# Swapping residues on a minibinder for a HAD-family hydrolase

The target is a HAD superfamily hydrolase of the TIGR01509 family, from Prolixibacteraceae; the chain shown may be one domain of it. Enzymes of this superfamily typically use an aspartate as the nucleophile in catalysis.

Target sequence: MTFKAVIFDFNGTLFWDTPFHNKAWDLFLERYQLPLTDQEKDEKIHGKPNKAIFNALFNREVSTEELTGFIYEKEKLYQEICLREQQNLADGVPELLNFLKQQQIDYTIATSAEINNLRFFFKQFKLDKWFDPERVVFDDGVLPGKPQPDSFQKAMNVLNCAPEECIIFEDSIAGIQAAEAAGAGKIIIVNSTGADYSQYKHEVIESFLDLDKNFFRSN

The site considered here combines helical surface with nearby loops. The helices supply Arg31, Lys51, Thr64, Glu65, Leu67, Thr68, Gly69, Ile71, Tyr72, Glu75, Lys76, Ile115, Asn116 and Arg119. The loops supply Glu114 and the stretch from Phe138 to Val142. It is a mixed surface, with greasy patches, acids and bases close together.

The binder is a 63-residue minibinder.

Starting binder sequence: MRKELSPERVKELLEFGKELGIPEEEVLDYIDFRAWVANQQDEFNEETAFKAVKRFVERKAKR

In silico complex, binder last:
């Protein structure tokens, strides 16, 4: 089987940032005096779109103006934590990207991050070393989000590859579902959090250092 | 991408930010962020957005 291209999710995949998102939510909840149990965070925050999260947290329909302010505030808390913690891409990621470049295998990012966070990541990790920012698929507010396949389909178009020719790296249930719906030739699950993926038949890696690069070279 | 401030309004906000010592990048990031939220809601009011960005710049300048 010959793979022509690779599409990476970013958060939880190339950058293992779940603890920093969790800490940002904890700081936000503390600031607004909204104590939640771990179960309530799972119910109200995890895997939810931003408007649904803030509606649930404040128990009402938030306005567009309020939503804008809350999201911006929470994302700035997250960015401050990332800067404080002196973050790096996941171990083995630079080596993999250099290898793909050397092998002339095309690649890009398809992320649920919006433009403010994407700019932050490009600056923080110097992603322009490997990625063309004009080829990265991100949440522009119009593109349907994961688990819809649209972000991966757009990335496949950017890379000029058929779905069966693409490998997708993902860590989230919504992202895996999006990749399956997009018809990816191979999906590799990055287990950055210790989650249970036993119900999936896709390959699971717990480090990019463990990845066998020979299957990229189909002969 | 039609739900956005006019180029004239963006220029005004960038100049206002410059007068208050706020980097263009920060003003543009907030403008883009507001457009992103507006697209998700399928609503946009240019005057409301302009005033909100102006208040953001003012608050940022004060800390």
């Amino acid at each position: 089987m010959t793979f022509k291209a690779v599409i990476f999710d970013f958060n939880g995949t190339l950058f293992w940032d779940t603890p920093f998102h969790n800490k940002a939510w904890d700081l936000f909840l503390e600031r607004y005096q909204l104590p939640l149990t771990d179960q309530e965070k799972d119910e109200k925050i995890h895997g939810k779109p931003n408007k649904a999260i803030f509606n649930a947290l404040f128990n009402r329909e938030v306005s567009t103006e309020e939503l804008t302010g809350f999201i911006y505030e929470k994302e700035k808390l997250y960015q401050e934590i990332c800067l404080r913690e002196q973050q790096n891409l996941a171990d083995g990621v630079p080596e993999l990207l250099n290898f793909l470049k050397q092998q002339q295998i095309d690649y890009t990012i398809a992320t649920s991050a919006e433009i403010n966070n994407l700019r932050f990541f490009f600056k923080q990790f110097k992603l322009d070393k490997w990625f063309d920012p004009e080829r990265v698929v991100f949440d522009d507010g119009v593109l349907p989000g994961k688990p819809q396949p649209d972000s991966f389909q757009k990335a496949m178009n950017v890379l000029n590859c058929a779905p069966e020719e693409c490998i997708i790296f993902e860590d989230s249930i919504a992202g895996i579902q999006a990749a399956e719906a997009a018809g990816a030739g191979k999906i590799i699950i990055v287990n950055s959090t210790g989650a249970d993926y036993s119900q999936y038949k896709h390959e699971v890696i717990e480090s990019f250092l463990d990845l066998d690069k020979n299957f990229f070279r189909s002969n | 991408m039609r739900k956005e401030l006019s180029p004239e309004r963006v220029k005004e906000l960038l100049e206002f930010g410059k007068e208050l010592g706020i980097p263009e990048e920060e003003v543009l990031d907030y403008i883009d962020f507001r457009a992103w939220v507006a697209n998700q809601q399928d609503e946009f009011n240019e005057e409301t957005a302009f005033k909100a960005v102006k208040r953001f710049v003012e608050r940022k300048a004060k800390r």

All structures and outcomes here are computed, not measured. Each mutant is compared with the incumbent, the best design so far, and replaces it only if it is predicted to do better. The starting binder is the first incumbent, and its modelled placement on the target is too uncertain to assign contacts.

## E25N, D32T and F33W

What happens when three swaps on the binder's second helix turn Glu25 into asparagine, Asp32 into threonine and Phe33 into tryptophan?

Predicted affinity decreases, and the incumbent stays. The swaps remove two negative charges and enlarge one aromatic side chain. Neither design settles into a trustworthy placement, so no contact explains the drop, and the three swaps share it.

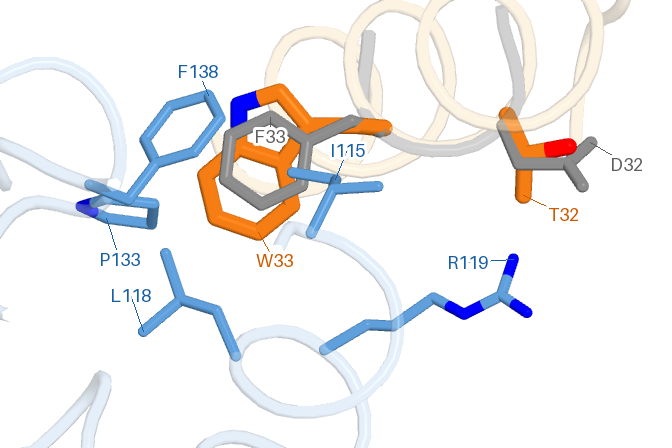
Close-up of F33W and D32T, old side chains gray and new ones orange, with the target's Ile115, Leu118, Arg119, Pro133 and Phe138 in blue; the old binder is laid onto the new pose. Dashes in these pictures mark polar contacts in a single prediction; only those that persist from model to model count as bonds in the text.

## D29Y

Does Asp29, also on the second helix, tolerate exchange for a large, neutral aromatic?

The model says no: predicted affinity decreases, and Asp29 is kept. This swap stands alone, so the loss belongs to it. Its contacts remain unresolved before and after; a plausible inference is that the position does not suit tyrosine's bulk.

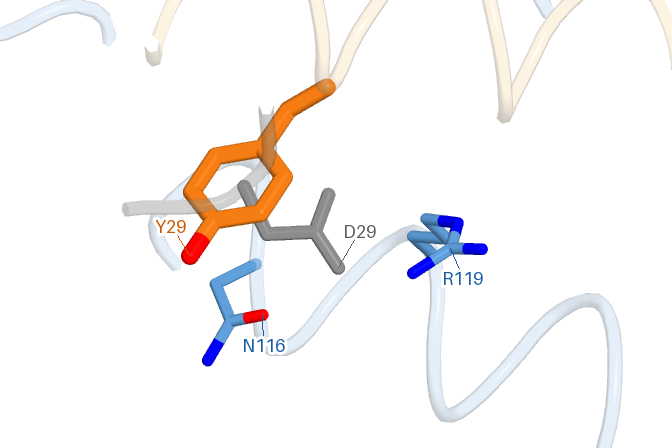
Close-up of D29Y with the target's Asn116 and Arg119.

## Y30F

Tyr30 is the next residue along the helix. What does removing only its hydroxyl do?

Predicted affinity decreases, so the tyrosine remains. Phenylalanine keeps the ring, which suggests that the hydroxyl matters, either for binding or for the binder's own fold. Without a reliable placement, the model cannot say which.

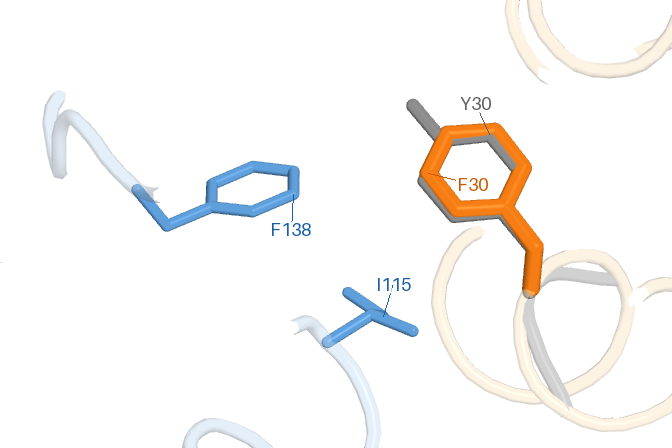
Close-up of Y30F with the target's Ile115 and Phe138; the old binder is laid onto the new pose.

## D29W, F33W and W36N

Suppose the second helix gains tryptophans at positions 29 and 33 and gives up the one at 36 for asparagine. Is the rearranged helix better?

It is not; predicted affinity decreases and none of the swaps is carried forward. The mutant loses an acid at 29 and a large aromatic at 36. Its contacts cannot be read with any assurance, nor can the incumbent's, so the blame cannot be divided.

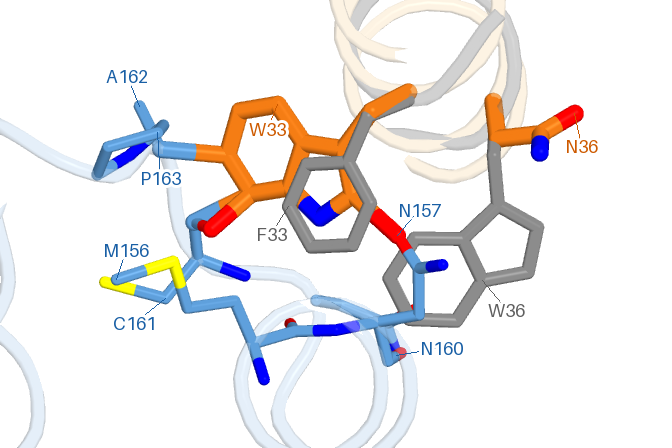
Close-up of F33W and W36N with the target's Met156, Asn157, Asn160, Cys161, Ala162 and Pro163; the old binder is laid onto the new pose.

## D29E

If Asp29 keeps its negative charge but grows slightly longer, does the design hold its ground?

Predicted affinity decreases here too, and aspartate stays. Since glutamate carries the same charge, the likely inference is that side-chain length matters at 29 as well. No dependable contacts are available to test that idea.

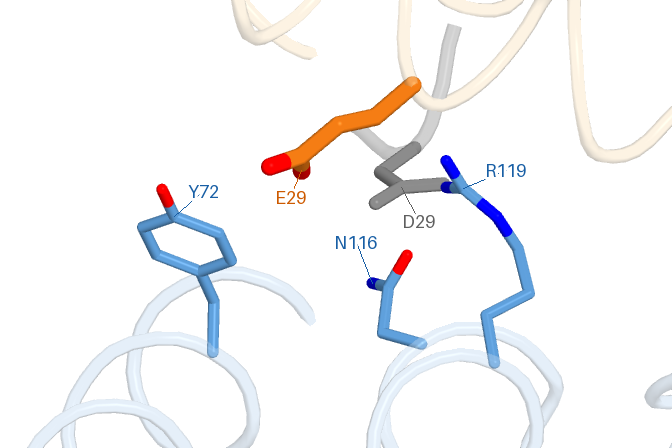
Close-up of D29E with the target's Tyr72, Asn116 and Arg119.

## L28V and Y30D

What if Leu28 is trimmed to valine while Tyr30 becomes a small acid?

The mutant falls behind: predicted affinity decreases, and both original residues are retained. Y30D exchanges an aromatic ring for a charge, a much harsher change than L28V. Still, the two were made together and neither design has a clear interface, so the cause stays open.

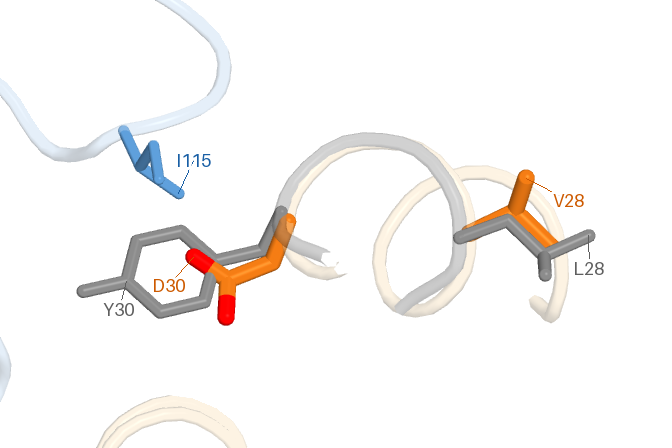
Close-up of Y30D and L28V with the target's Ile115; the old binder is laid onto the new pose.

## F33A, A52V and R55E

Here the swaps span two helices. Phe33 on the second shrinks to alanine, while on the third Ala52 grows to valine and Arg55 reverses its charge as glutamate. Does the combination help?

Predicted affinity decreases, leaving the incumbent unchanged. Lost hydrophobic surface, added bulk and reversed charge are all candidate causes. With no settled placement on either side of the comparison, the contacts do not choose among them.

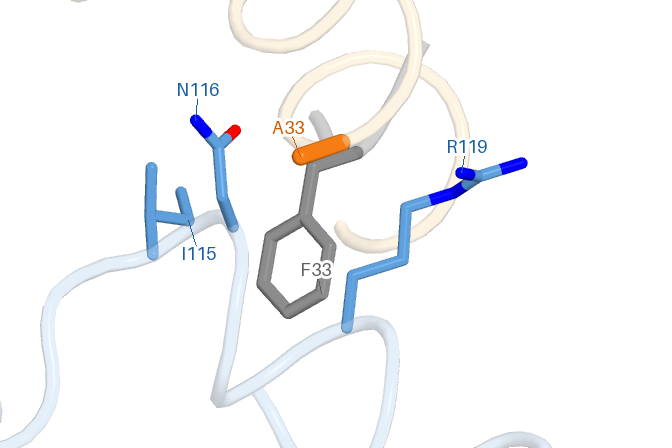
Close-up of F33A with the target's Ile115, Asn116 and Arg119; the old binder is laid onto the new pose.

## D32Q, R34K and F56K

Can the binder exchange Asp32 for glutamine, Arg34 for lysine and, on the third helix, Phe56 for lysine?

Not profitably, according to the model: predicted affinity decreases, and all three swaps are dropped. R34K preserves charge, D32Q removes one, and F56K puts a charge where an aromatic was. No reliable contact separates their effects.

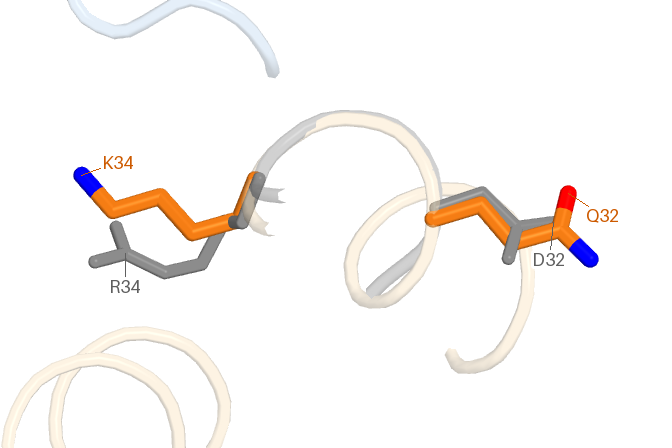
Close-up of R34K and D32Q, with no target residue close enough to be drawn; the old binder is laid onto the new pose.

## Y30V

Would a compact, branched hydrophobic serve at position 30 in place of tyrosine?

Predicted affinity decreases, and Tyr30 survives. Valine lacks both ring and hydroxyl. Taken with Y30F, where the ring alone was not enough, this hints that the whole tyrosine side chain is useful, although its contacts are still undefined.

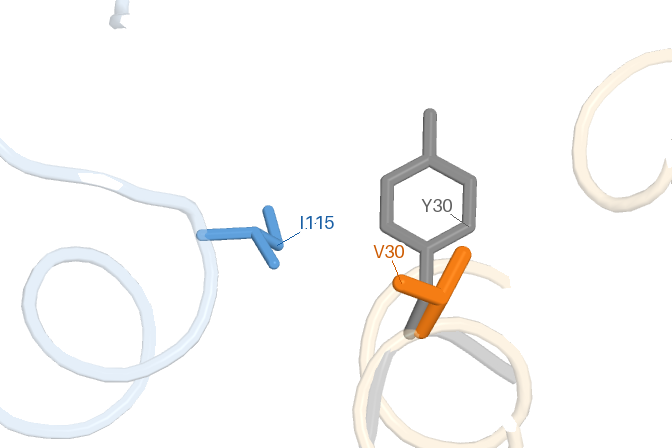
Close-up of Y30V with the target's Ile115; the old binder is laid onto the new pose.

## E25M and L28I

What follows when Glu25 becomes the uncharged methionine and Leu28 the differently branched isoleucine?

Once more predicted affinity decreases, and neither swap is kept. The pair makes the second helix greasier at 25 and alters its shape at 28. The interface is unresolved with or without them, so the loss has no visible explanation.

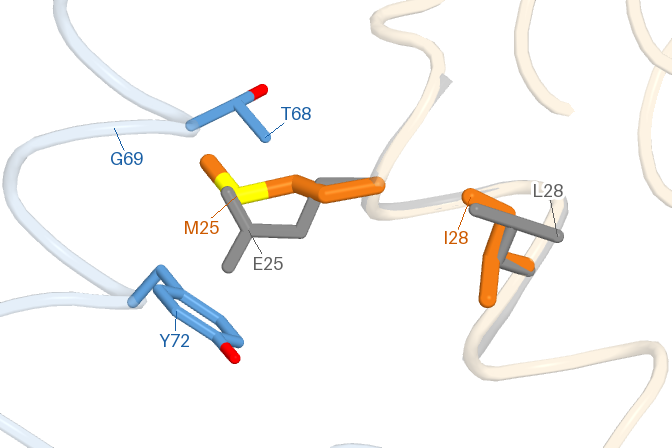
Close-up of E25M and L28I with the target's Thr68, Gly69 and Tyr72; the old binder is laid onto the new pose.

## A52N

Ala52 sits on the third helix. How does the design respond when this small side chain becomes a larger, polar one?

Predicted affinity decreases, so alanine stays. The swap is alone and therefore responsible. Asparagine's extra size or polarity may be unwelcome, but no firm contact shows how.

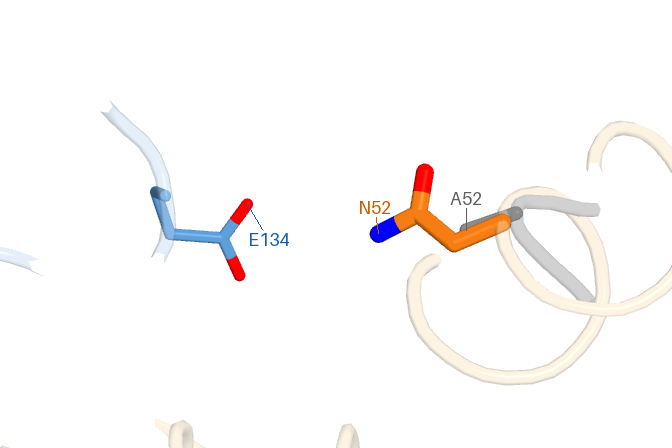
Close-up of A52N with the target's Glu134; the old binder is laid onto the new pose.

## D32N and W36T

On the second helix, Asp32 becomes its neutral counterpart asparagine, and Trp36 becomes the much smaller threonine. What does the pair do?

Predicted affinity increases by a large margin, and this mutant becomes the incumbent. The model now gives contacts that can be read: Asn32 lies against Ile115, and Thr36 lightly touches Glu114, Asp139, Asp140 and Gly141. Perhaps a small, neutral side chain at 36 sits more easily beside that acidic loop than tryptophan would. The swaps came together, so neither earns the credit alone.

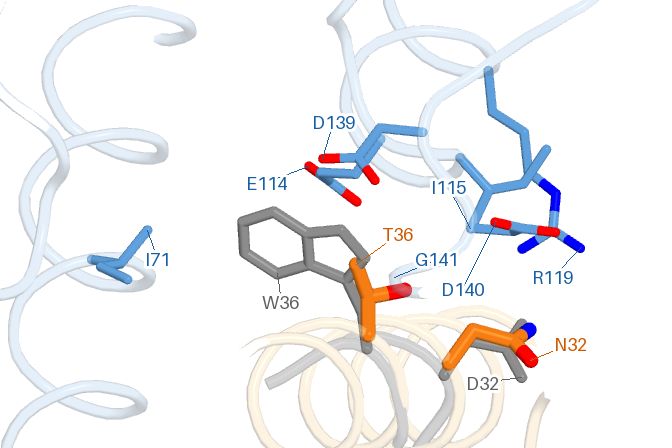
Close-up of W36T and D32N with the target's Ile71, Glu114, Ile115, Arg119, Asp139, Asp140 and Gly141.

## R2L, L28E and K60E

With D32N and W36T in place, Arg2 in the loop near the start of the chain becomes leucine, while Leu28 and Lys60, on the second and third helices, become glutamates. Is this an exchange worth making?

Predicted affinity increases, plainly though not dramatically, and all three swaps are carried forward. The contacts do not explain why. Arg2 had hydrogen-bonded to the backbone of Asp140 and lain against Asp140 and Val142; Leu2 only brushes those two. Leu28 had no steady target contact, and Glu28 gains just a faint one with Asn116. Position 60 has none before or after, and the binder's Asn39 loses its packing on Gly141.

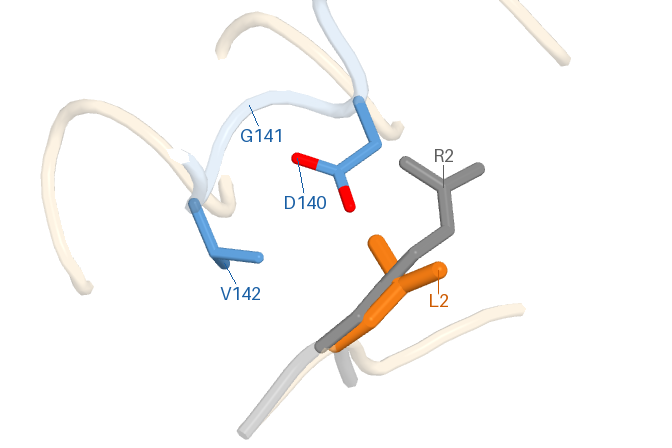
Close-up of R2L with the target's Asp140, Gly141 and Val142.

## F33M

Phe33 of the incumbent lies against Ile71, Tyr72, Glu75, Glu114 and Asn116. Can methionine, hydrophobic but flexible and not aromatic, take its place?

It can, in the model: predicted affinity increases greatly, and the mutant becomes the incumbent. Met33 keeps Ile71, Tyr72 and Glu114, adds Thr68, and gives up Glu75 and Asn116. Elsewhere, the binder's Met1 now packs against Ile115 and Phe138, and Thr36 against Asp139, while Asp29, Arg34 and Val37 lose their respective contacts with Tyr72, Thr68 and Thr64. Methionine's flexibility probably helps it fit this patch, and since the swap is alone, the gain is its own.

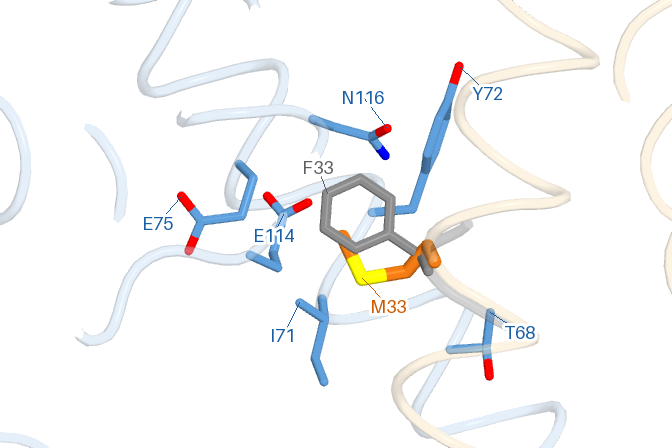
Close-up of F33M with the target's Thr68, Ile71, Tyr72, Glu75, Glu114 and Asn116.

## D29Y and A38F

Asp29 now forms a salt bridge with Lys76, packs on Lys76 and Asn116, and makes a hydrogen bond to Asn116 through its own backbone. Ala38, farther along the helix, grazes Thr64. What if they become tyrosine and phenylalanine?

Predicted affinity decreases drastically, and the incumbent stands. The mutant no longer has a dependable placement. Tyrosine cannot supply the negative charge that faced Lys76, a likely part of the loss, but A38F adds bulk near Thr64 at the same time, so the shares are unknown.

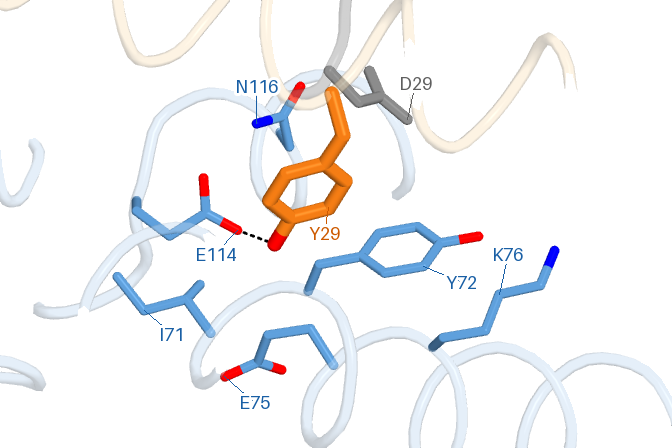
Close-up of D29Y with the target's Ile71, Tyr72, Glu75, Lys76, Glu114 and Asn116.

## The best design

The overall best is the F33M mutant, which also carries D32N, W36T, R2L, L28E and K60E. Its predicted affinity is far above that of the starting binder, and its modelled interface is well defined.

Final binder sequence: MLKELSPERVKELLEFGKELGIPEEEVEDYINMRATVANQQDEFNEETAFKAVKRFVEREAKR

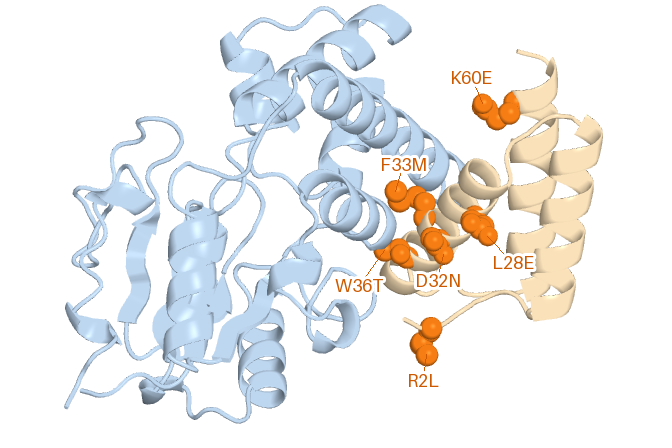
The whole final complex, target pale blue and binder pale orange, with the side chains that differ from the start as orange spheres.

## What this target wants from a binder

The predictions favor a second helix that carries most of the interface. At 29 they favor aspartate: it pairs with Lys76, and tyrosine and glutamate each do worse alone. At 30 they favor tyrosine, which packs on Thr68 and Tyr72; phenylalanine and valine both fall short.

Position 33 wants a flexible hydrophobic for the patch around Thr68, Ile71 and Tyr72. Methionine clearly beats phenylalanine there, while tryptophan and alanine appeared only in losing combinations. Asparagine at 32, beside Ile115 and Asn116, and threonine at 36, beside Asp139 and Asp140, look favorable as a pair; their separate worth is unknown.

Further along, Val37 covers Leu67 and Thr68, Asn39 and Gln40 meet Gly141, and Gln41 hydrogen-bonds to Lys51. On the third helix, Arg55 and Arg59 form salt bridges with Glu65, and Phe56 packs on Tyr72. These roles are read from the final model: most were never tested, and R55E and F56K lost only in company.

What to avoid is extra size or polarity at 52, where asparagine alone does worse, and probably bulk at 29. Large side chains at 38 are suspect but not isolated. Arg63 lies near the target's Arg31, a like-charge pairing that remains an untested place to look for improvement.